# A minibinder interface on an Arthrobacter winged helix protein

The target is a winged helix DNA-binding domain-containing protein from Arthrobacter, possibly a single domain of it. Its binding site is formed mostly by helices and loops, and mixes arginines with aromatic and aliphatic side chains.

Target sequence: MASTLTPRDIPRLRLLSHGLLPAPEGFPRPAFHAAEDVVGWMTAVQGQDWYSVPWSIGARWTGGATTAAQASGASAAAVRQAFTDGRIVRSWPMRGTLHTLLPQDLPLFHALTSERLLKSMASRHRNLSIVPEDWEKARTVVRATLRGGGRATRAELFTALEEAGQGTKAQRGAHLLLVLSITGTLVQGPADGKEHLFVLQDEWITSPRELSVDDALDDLLERYVRSHGPATIRDFAWWTGLPLGPCREAQLRLGDRVREYEGGWLLDEETAAWLDARDGEPLPGARSFHLLAGFDEYILGYTDRSPVLAREHFDLIVPGGNGMFKRTMMSGGVTDGTWSTDSRGAVVLEPFDADGARSHRSSAARVAAYQRFMGTQRV

Starting binder, 64 residues: MKYVIDVLEFPELLAQLKLDDKLIKKIEDFGKEIEKENDPKDLTIDLMIVELYIFLQDYIEENK

Here is the predicted structure of the unmutated complex.
Amino acid sequence: MASTLTPRDIPRLRLLSHGLLPAPEGFPRPAFHAAEDVVGWMTAVQGQDWYSVPWSIGARWTGGATTAAQASGASAAAVRQAFTDGRIVRSWPMRGTLHTLLPQDLPLFHALTSERLLKSMASRHRNLSIVPEDWEKARTVVRATLRGGGRATRAELFTALEEAGQGTKAQRGAHLLLVLSITGTLVQGPADGKEHLFVLQDEWITSPRELSVDDALDDLLERYVRSHGPATIRDFAWWTGLPLGPCREAQLRLGDRVREYEGGWLLDEETAAWLDARDGEPLPGARSFHLLAGFDEYILGYTDRSPVLAREHFDLIVPGGNGMFKRTMMSGGVTDGTWSTDSRGAVVLEPFDADGARSHRSSAARVAAYQRFMGTQRV
Amino acid sequence: MKYVIDVLEFPELLAQLKLDDKLIKKIEDFGKEIEKENDPKDLTIDLMIVELYIFLQDYIEENK
Repeated sequence: MASTLTPRDIPRLRLLSHGLLPAPEGFPRPAFHAAEDVVGWMTAVQGQDWYSVPWSIGARWTGGATTAAQASGASAAAVRQAFTDGRIVRSWPMRGTLHTLLPQDLPLFHALTSERLLKSMASRHRNLSIVPEDWEKARTVVRATLRGGGRATRAELFTALEEAGQGTKAQRGAHLLLVLSITGTLVQGPADGKEHLFVLQDEWITSPRELSVDDALDDLLERYVRSHGPATIRDFAWWTGLPLGPCREAQLRLGDRVREYEGGWLLDEETAAWLDARDGEPLPGARSFHLLAGFDEYILGYTDRSPVLAREHFDLIVPGGNGMFKRTMMSGGVTDGTWSTDSRGAVVLEPFDADGARSHRSSAARVAAYQRFMGTQRV
Repeated sequence: MKYVIDVLEFPELLAQLKLDDKLIKKIEDFGKEIEKENDPKDLTIDLMIVELYIFLQDYIEENK
């Protein structure tokens, strides 16, 4: 078995694990037939930038398809329908940020992350005149408002809270809703145009997964490595926002289910076995071209981004280190430019090196796939 | 200063705003207030991201 991955292996393997290329024979990634298959595989996808969520899913749903039938239903509307049907949800699972995830997985994240976040807000809550009695009163109001399959905007929930004597101004209402979201009462389910709608978690999430803290952490680590590998334990600790110590303990508990290579690169055992069986056969993707959403997991999902983003280009993608992740162009799994859309939805490509422009045939097909998925292609 | 930069993680909200010098100043002043209000051990990146997101949501509503 190989004990070392070459620098070129990392982006090629990540294209496969992320589902951005069709799975080669025997590669241990399930087929994607729907938005929730992608979300479940990735475990969590960013949800802070709502506009980018559909293409984050679509790039994998369409790019990972081995048959036209697998991708036939792929569209931004299908993603919105998955939210509305309760097949995927948005909430705060980690890092203080909104993510898209499978509804059954939300309690696993909260078991690991919510207590720490809630405790960190204690001083802020005192200044907002929020004590535990207030969040329980808010919970009662919100449950009464939403019971029986109800759904409401933030503004509608604020109105209900105000009517019950819970002030919502100066961020107080938002903090009440955040507490209810991270303590198991609220989740963002249906998407109505640009509005995100809150629903009751115990009505919307009908099959919640209940695991011990250690089992939840082990489950998430193994799934992260499957969908993001090769990745390091430091990448996972950053991705969850958890301390490194517990993450290393989880790696030890998983044992042979996660294989470690030189440099700390992790692959799940099935992917590692698939790689061994190739006996030096070249990995696919050398000629691949991709357009990624802003905040795509391929970039955002790692603390060490150097395998796919050259140091000299880092400020072009994340200007000033500010956490803003531009839409990236990728060749062979390595970032080589940015892209945007104009007011009509036309794609504008901006390679880092003007002489390094990519093949028109490859880029045109990916642009067309994006436009078809988003519904911006003219009839 | 760092927290001002991190506000750019909210493009959905920023698309509803004009990010001019006045708004940048308000964001900076809010960040300083949160730093002042909280014990240094409780000032995490996660907290600041949550607070800035909430601040921007309220700002949008207040300026409709």

Binder helix 4 lies across target R95, M121, H175 and R154. Helix 3 and the following loop face the target helix bearing R124, while helices 1 and 2 meet the target loops around Q48 and N322. All structures and changes in binding described here are computed, and none is measured.

## The loop after helix 3 and the end of helix 4

The first candidate, N38Y, ranks far better than the start and becomes the current lead. Binder N38 only grazes target S120, S123 and R124, whereas the tyrosine rests against M121 and R124. Its ring probably covers the methionine and the arginine's aliphatic stem as a short amide cannot. Contacts also shift around binder helices 1 and 2, including a new hydrogen bond from D6 to target N322.

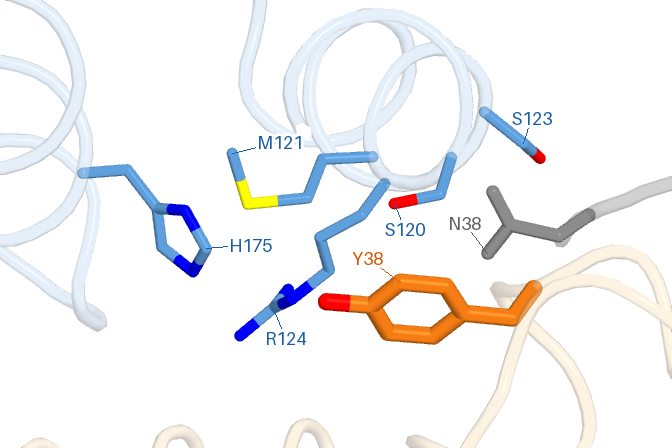
N38Y near target M121 and R124, with the old side chain in gray, the new one in orange and target residues in blue. Here and below, any dashes link polar atoms that lie close in one sampled model; only those that persist from model to model count as bonds in the text.

E62R scores below the current lead and is dropped. Binder E62 brushes target K169 and A170, while the arginine finds no stable partner. Placing a positive charge near K169 may be unfavorable, though so faint a contact is thin evidence.

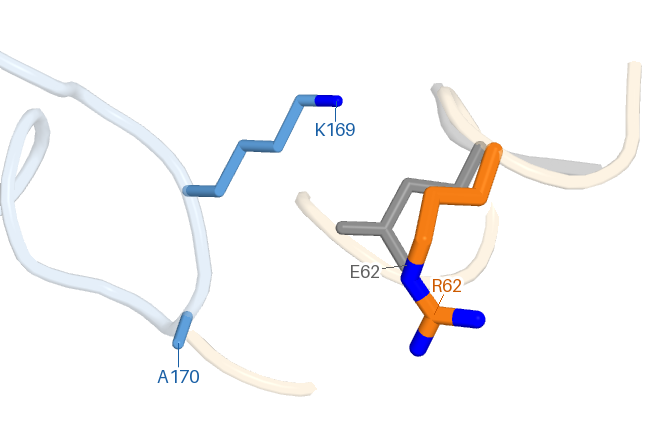
E62R beside target K169 and A170.

## Contacts around target Q171, R124 and Y51

F10Y/I54V is a poorer predicted binder, and neither substitution is kept. Binder Y10 reaches target Q48, which F10 does not steadily touch, and V54 retains the isoleucine's contacts with target Q171 and A174. Elsewhere, binder Y53 gains target L98, but D6 loses its hydrogen bond to N322 and V50 leaves T97. Valine may fill its space less well, but the two effects cannot be separated.

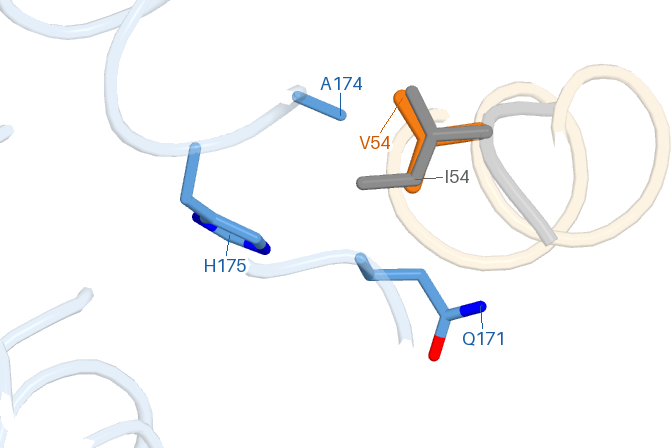
I54V with target Q171, A174 and H175.

E9S/E37F is predicted to be neutral, so the current lead stands. Binder S9 still touches target F295 and M324. F37 stays against target R124 and N127 but gives up the salt bridge and backbone hydrogen bond to R124. Contact from the ring may offset that loss.

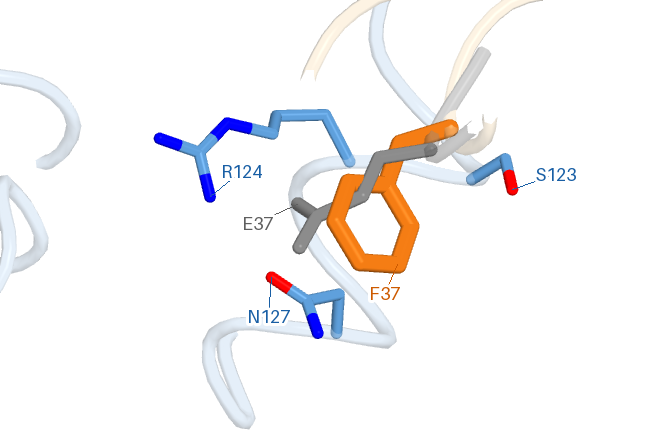
E37F with target S123, R124 and N127.

E37H/E51Q ranks far worse and is set aside. In the current lead, both binder glutamates form salt bridges with target R124, and E51 also hydrogen-bonds to target H175. The candidate cannot be placed reliably on the target, so its contacts are unknown. Since the previous candidate tolerates losing E37, the likelier cause is the loss of charge at 51, or of both acids together.

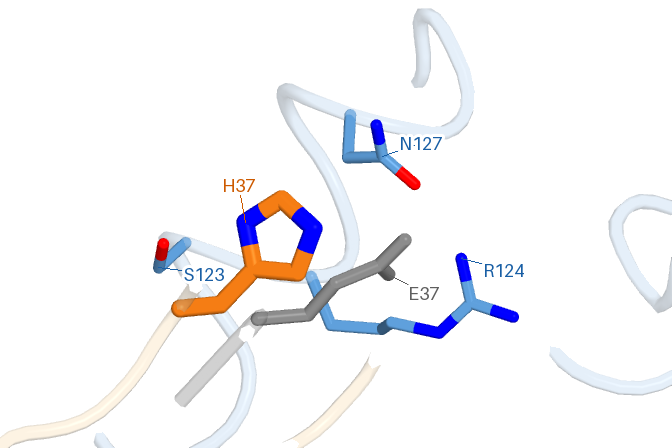
E37H with target S123, R124 and N127.

E12A/I45S scores level with the current lead and is not adopted. Alanine at binder position 12 keeps the contact with target Y51 and loses W50. Serine at 45 gives up the isoleucine's faint contact with the target loop from G321 to G323. Neither original side chain appears essential here.

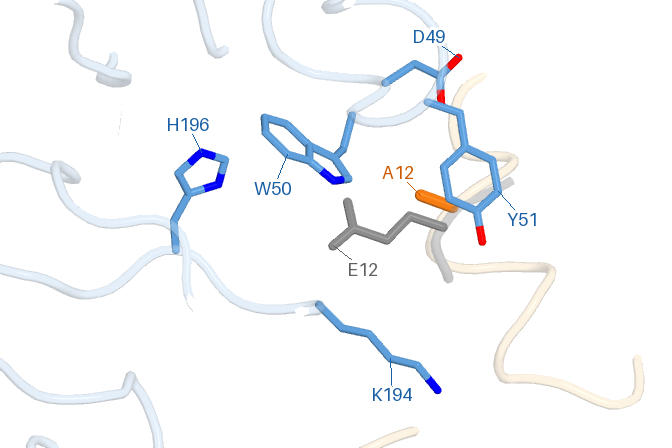
E12A near target W50, Y51 and H196.

## The patch at target W92 and the flanking loops

V50L/I54F is predicted to be beneficial and becomes the current lead. Binder position 50 moves from target G96 and T97 to W92. F54 keeps the contacts with target Q171 and A174 and adds W92, H175 and L178. The larger side chains plausibly fill this mostly hydrophobic patch more completely, although neither is tested alone. Binder Y53 also gains target L98, and E9 gains G323 and a hydrogen bond to Q48.

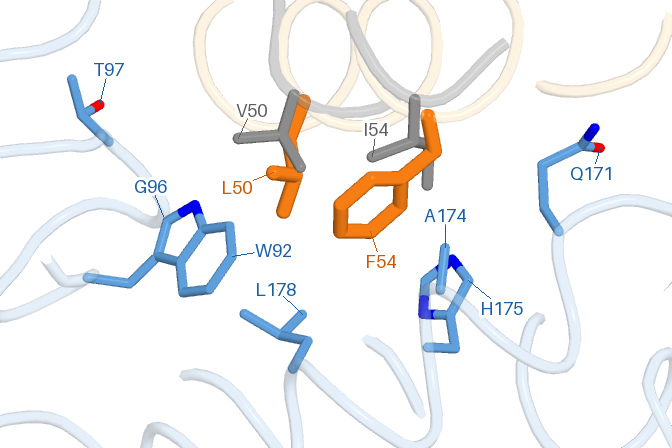
V50L/I54F among target W92, G96, T97, Q171, A174, H175 and L178.

D39Q leaves the ranking essentially unchanged and is not kept. Either side chain in this binder loop only skims target S123, so the charge seems to matter little.

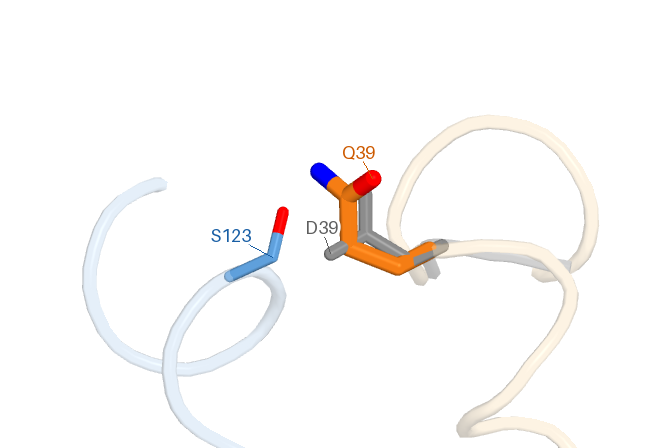
D39Q beside target S123.

D6Y/I49K scores above the current lead and replaces it. Binder Y6 lies against target N322 without the aspartate's hydrogen bond. Position 49 trades a glancing contact with target Q48 for equally light ones with N322 and G323, and binder L8 loses target M324. The tyrosine may cover more of the loop, but the contacts do not clearly explain the gain or assign it to either substitution.

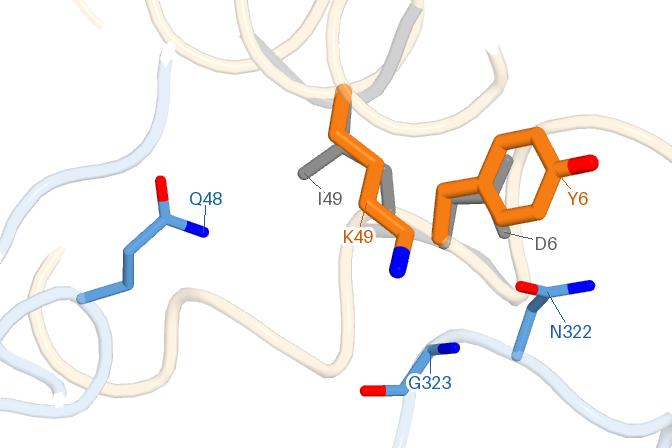
D6Y/I49K with target Q48, N322 and G323.

## Along the target helix from S120 to R124

F30E/E51R is a far poorer predicted binder and is discarded. Binder E30 retains little of the phenylalanine's contact with target Q171. R51 touches target M121 and R124, but loses the salt bridge to R124 and the hydrogen bond to H175. It also puts a positive charge beside R124, which suggests repulsion, though F30E may contribute.

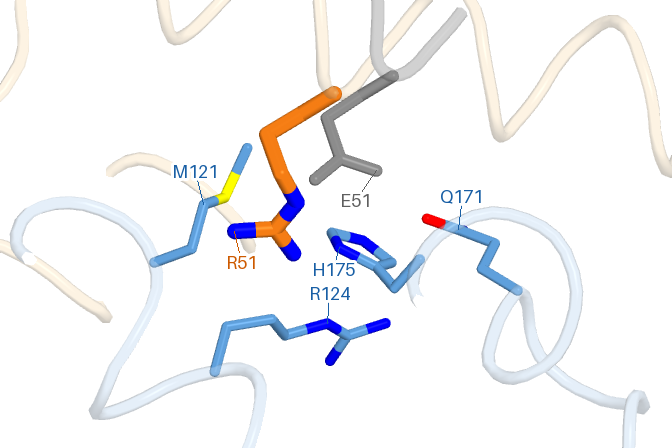
E51R with target M121, R124, Q171 and H175.

F10N/D42K ranks about the same as the current lead, which stays. Binder N10 hydrogen-bonds to target Q48, which F10 only grazes, while binder E9 loses its own bond to Q48, so the exchange may cancel out. K42 rests on target S120 as the aspartate does.

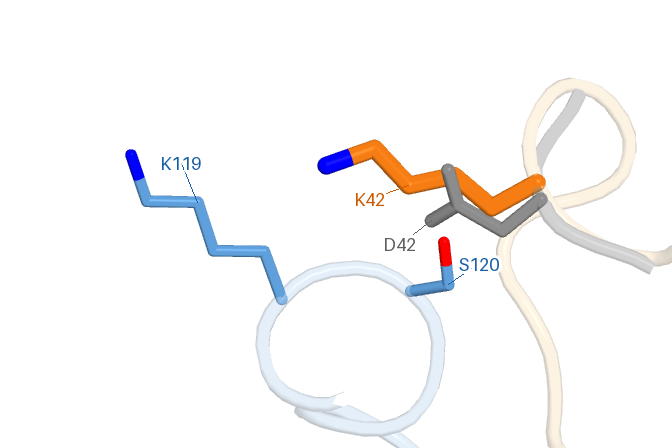
D42K beside target K119 and S120.

E51R alone is predicted to be strongly deleterious and is dropped. Again the bonds to target R124 and H175 give way to like charges at close range. Binder I34 also loses R124, and E37 loses its hydrogen bond to the backbone of target S123. New contacts with target M121 do not compensate. This substitution thus suffices for a large penalty without F30E and, together with E37H/E51Q, points to a need for negative charge at 51.

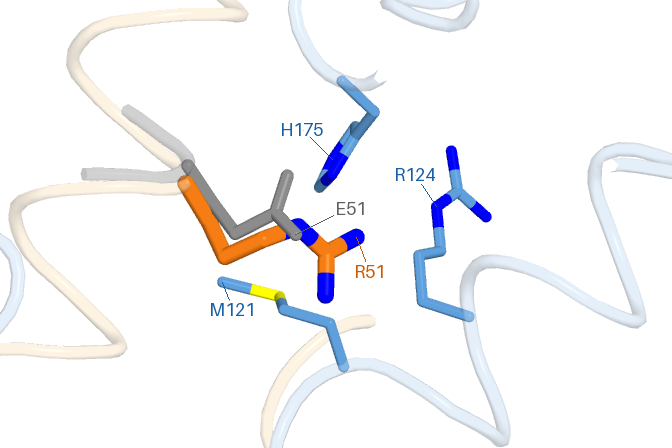
E51R with target M121, R124 and H175.

## Helix 2 and the loop before helix 4

A15G/D39T makes no appreciable difference to the ranking and is not carried forward. Binder G15 loses the alanine's marginal contact with target Y51, and T39 is as loosely engaged with target S123 as D39. Both positions appear peripheral.

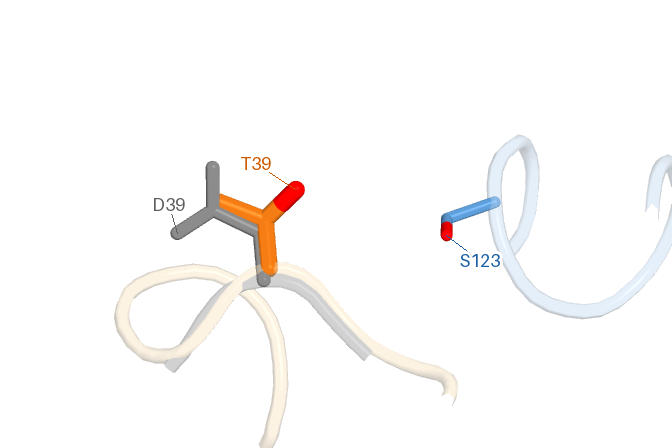
D39T beside target S123.

D42K by itself is predicted to be neutral, leaving the current lead in place. The contact with target S120 persists through the charge reversal, probably because the charged tip can remain in solvent.

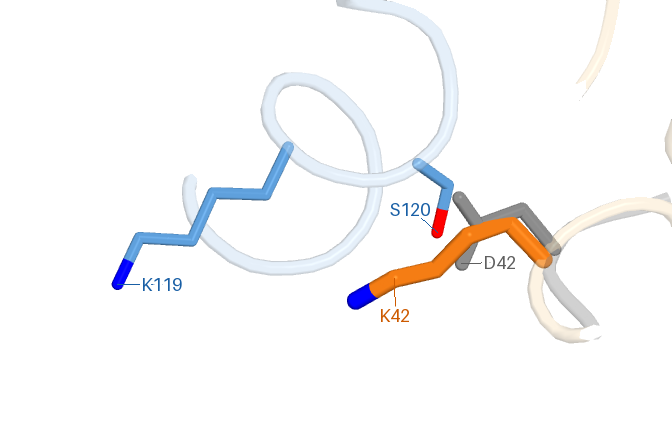
D42K with target K119 and S120.

P11I scores on a par with the current lead and is not retained. The binder proline touches target D49, and isoleucine adds Y51 and M324. The wider contact brings no predicted benefit, for reasons the contacts do not reveal.

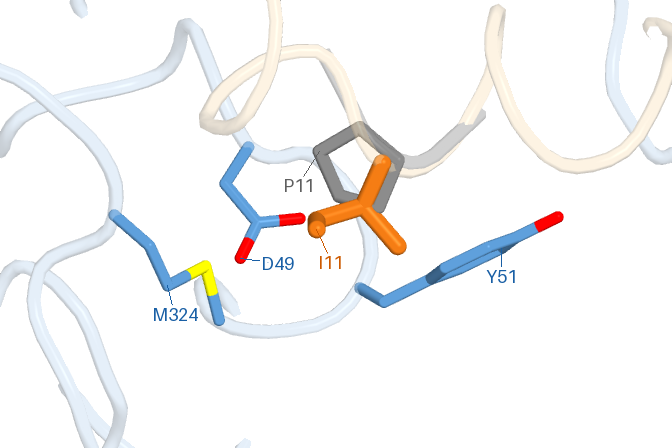
P11I with target D49, Y51 and M324.

## The interface as a whole

The best design is D6Y/N38Y/I49K/V50L/I54F. It ranks far better than the start, and its interface is predicted with confidence.

Final sequence: MKYVIYVLEFPELLAQLKLDDKLIKKIEDFGKEIEKEYDPKDLTIDLMKLELYFFLQDYIEENK

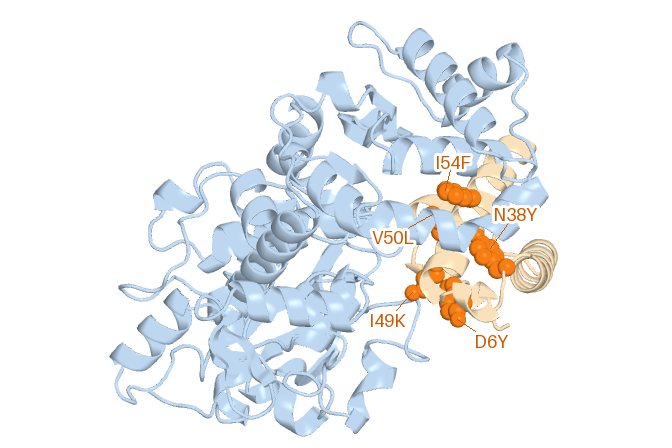
The final complex, with the target in pale blue, the binder in pale orange and side chains that differ from the start as orange spheres.

The predictions favor a binder with tyrosine at 38, against target M121 and R124, and glutamate at 51, paired with R124 and H175. Single substitutions support both choices. They also favor leucine at 50 with phenylalanine at 54 over the target W92 patch, and tyrosine at 6 with lysine at 49 near target N322, each supported only as a pair. Binder D46 and D58 form modelled salt bridges with target R95 and R154, respectively, but no candidate varies them.

Binder positions 11, 39 and 42 tolerate the substitutions tried, so added contact or altered charge does not by itself move the ranking. The predictions argue most strongly against a positive charge at 51 or removing both acids beside target R124, and also against E62R and the F10Y/I54V pair. What they favor overall is bulky side chains on the target's nonpolar patches, with an acid held next to R124.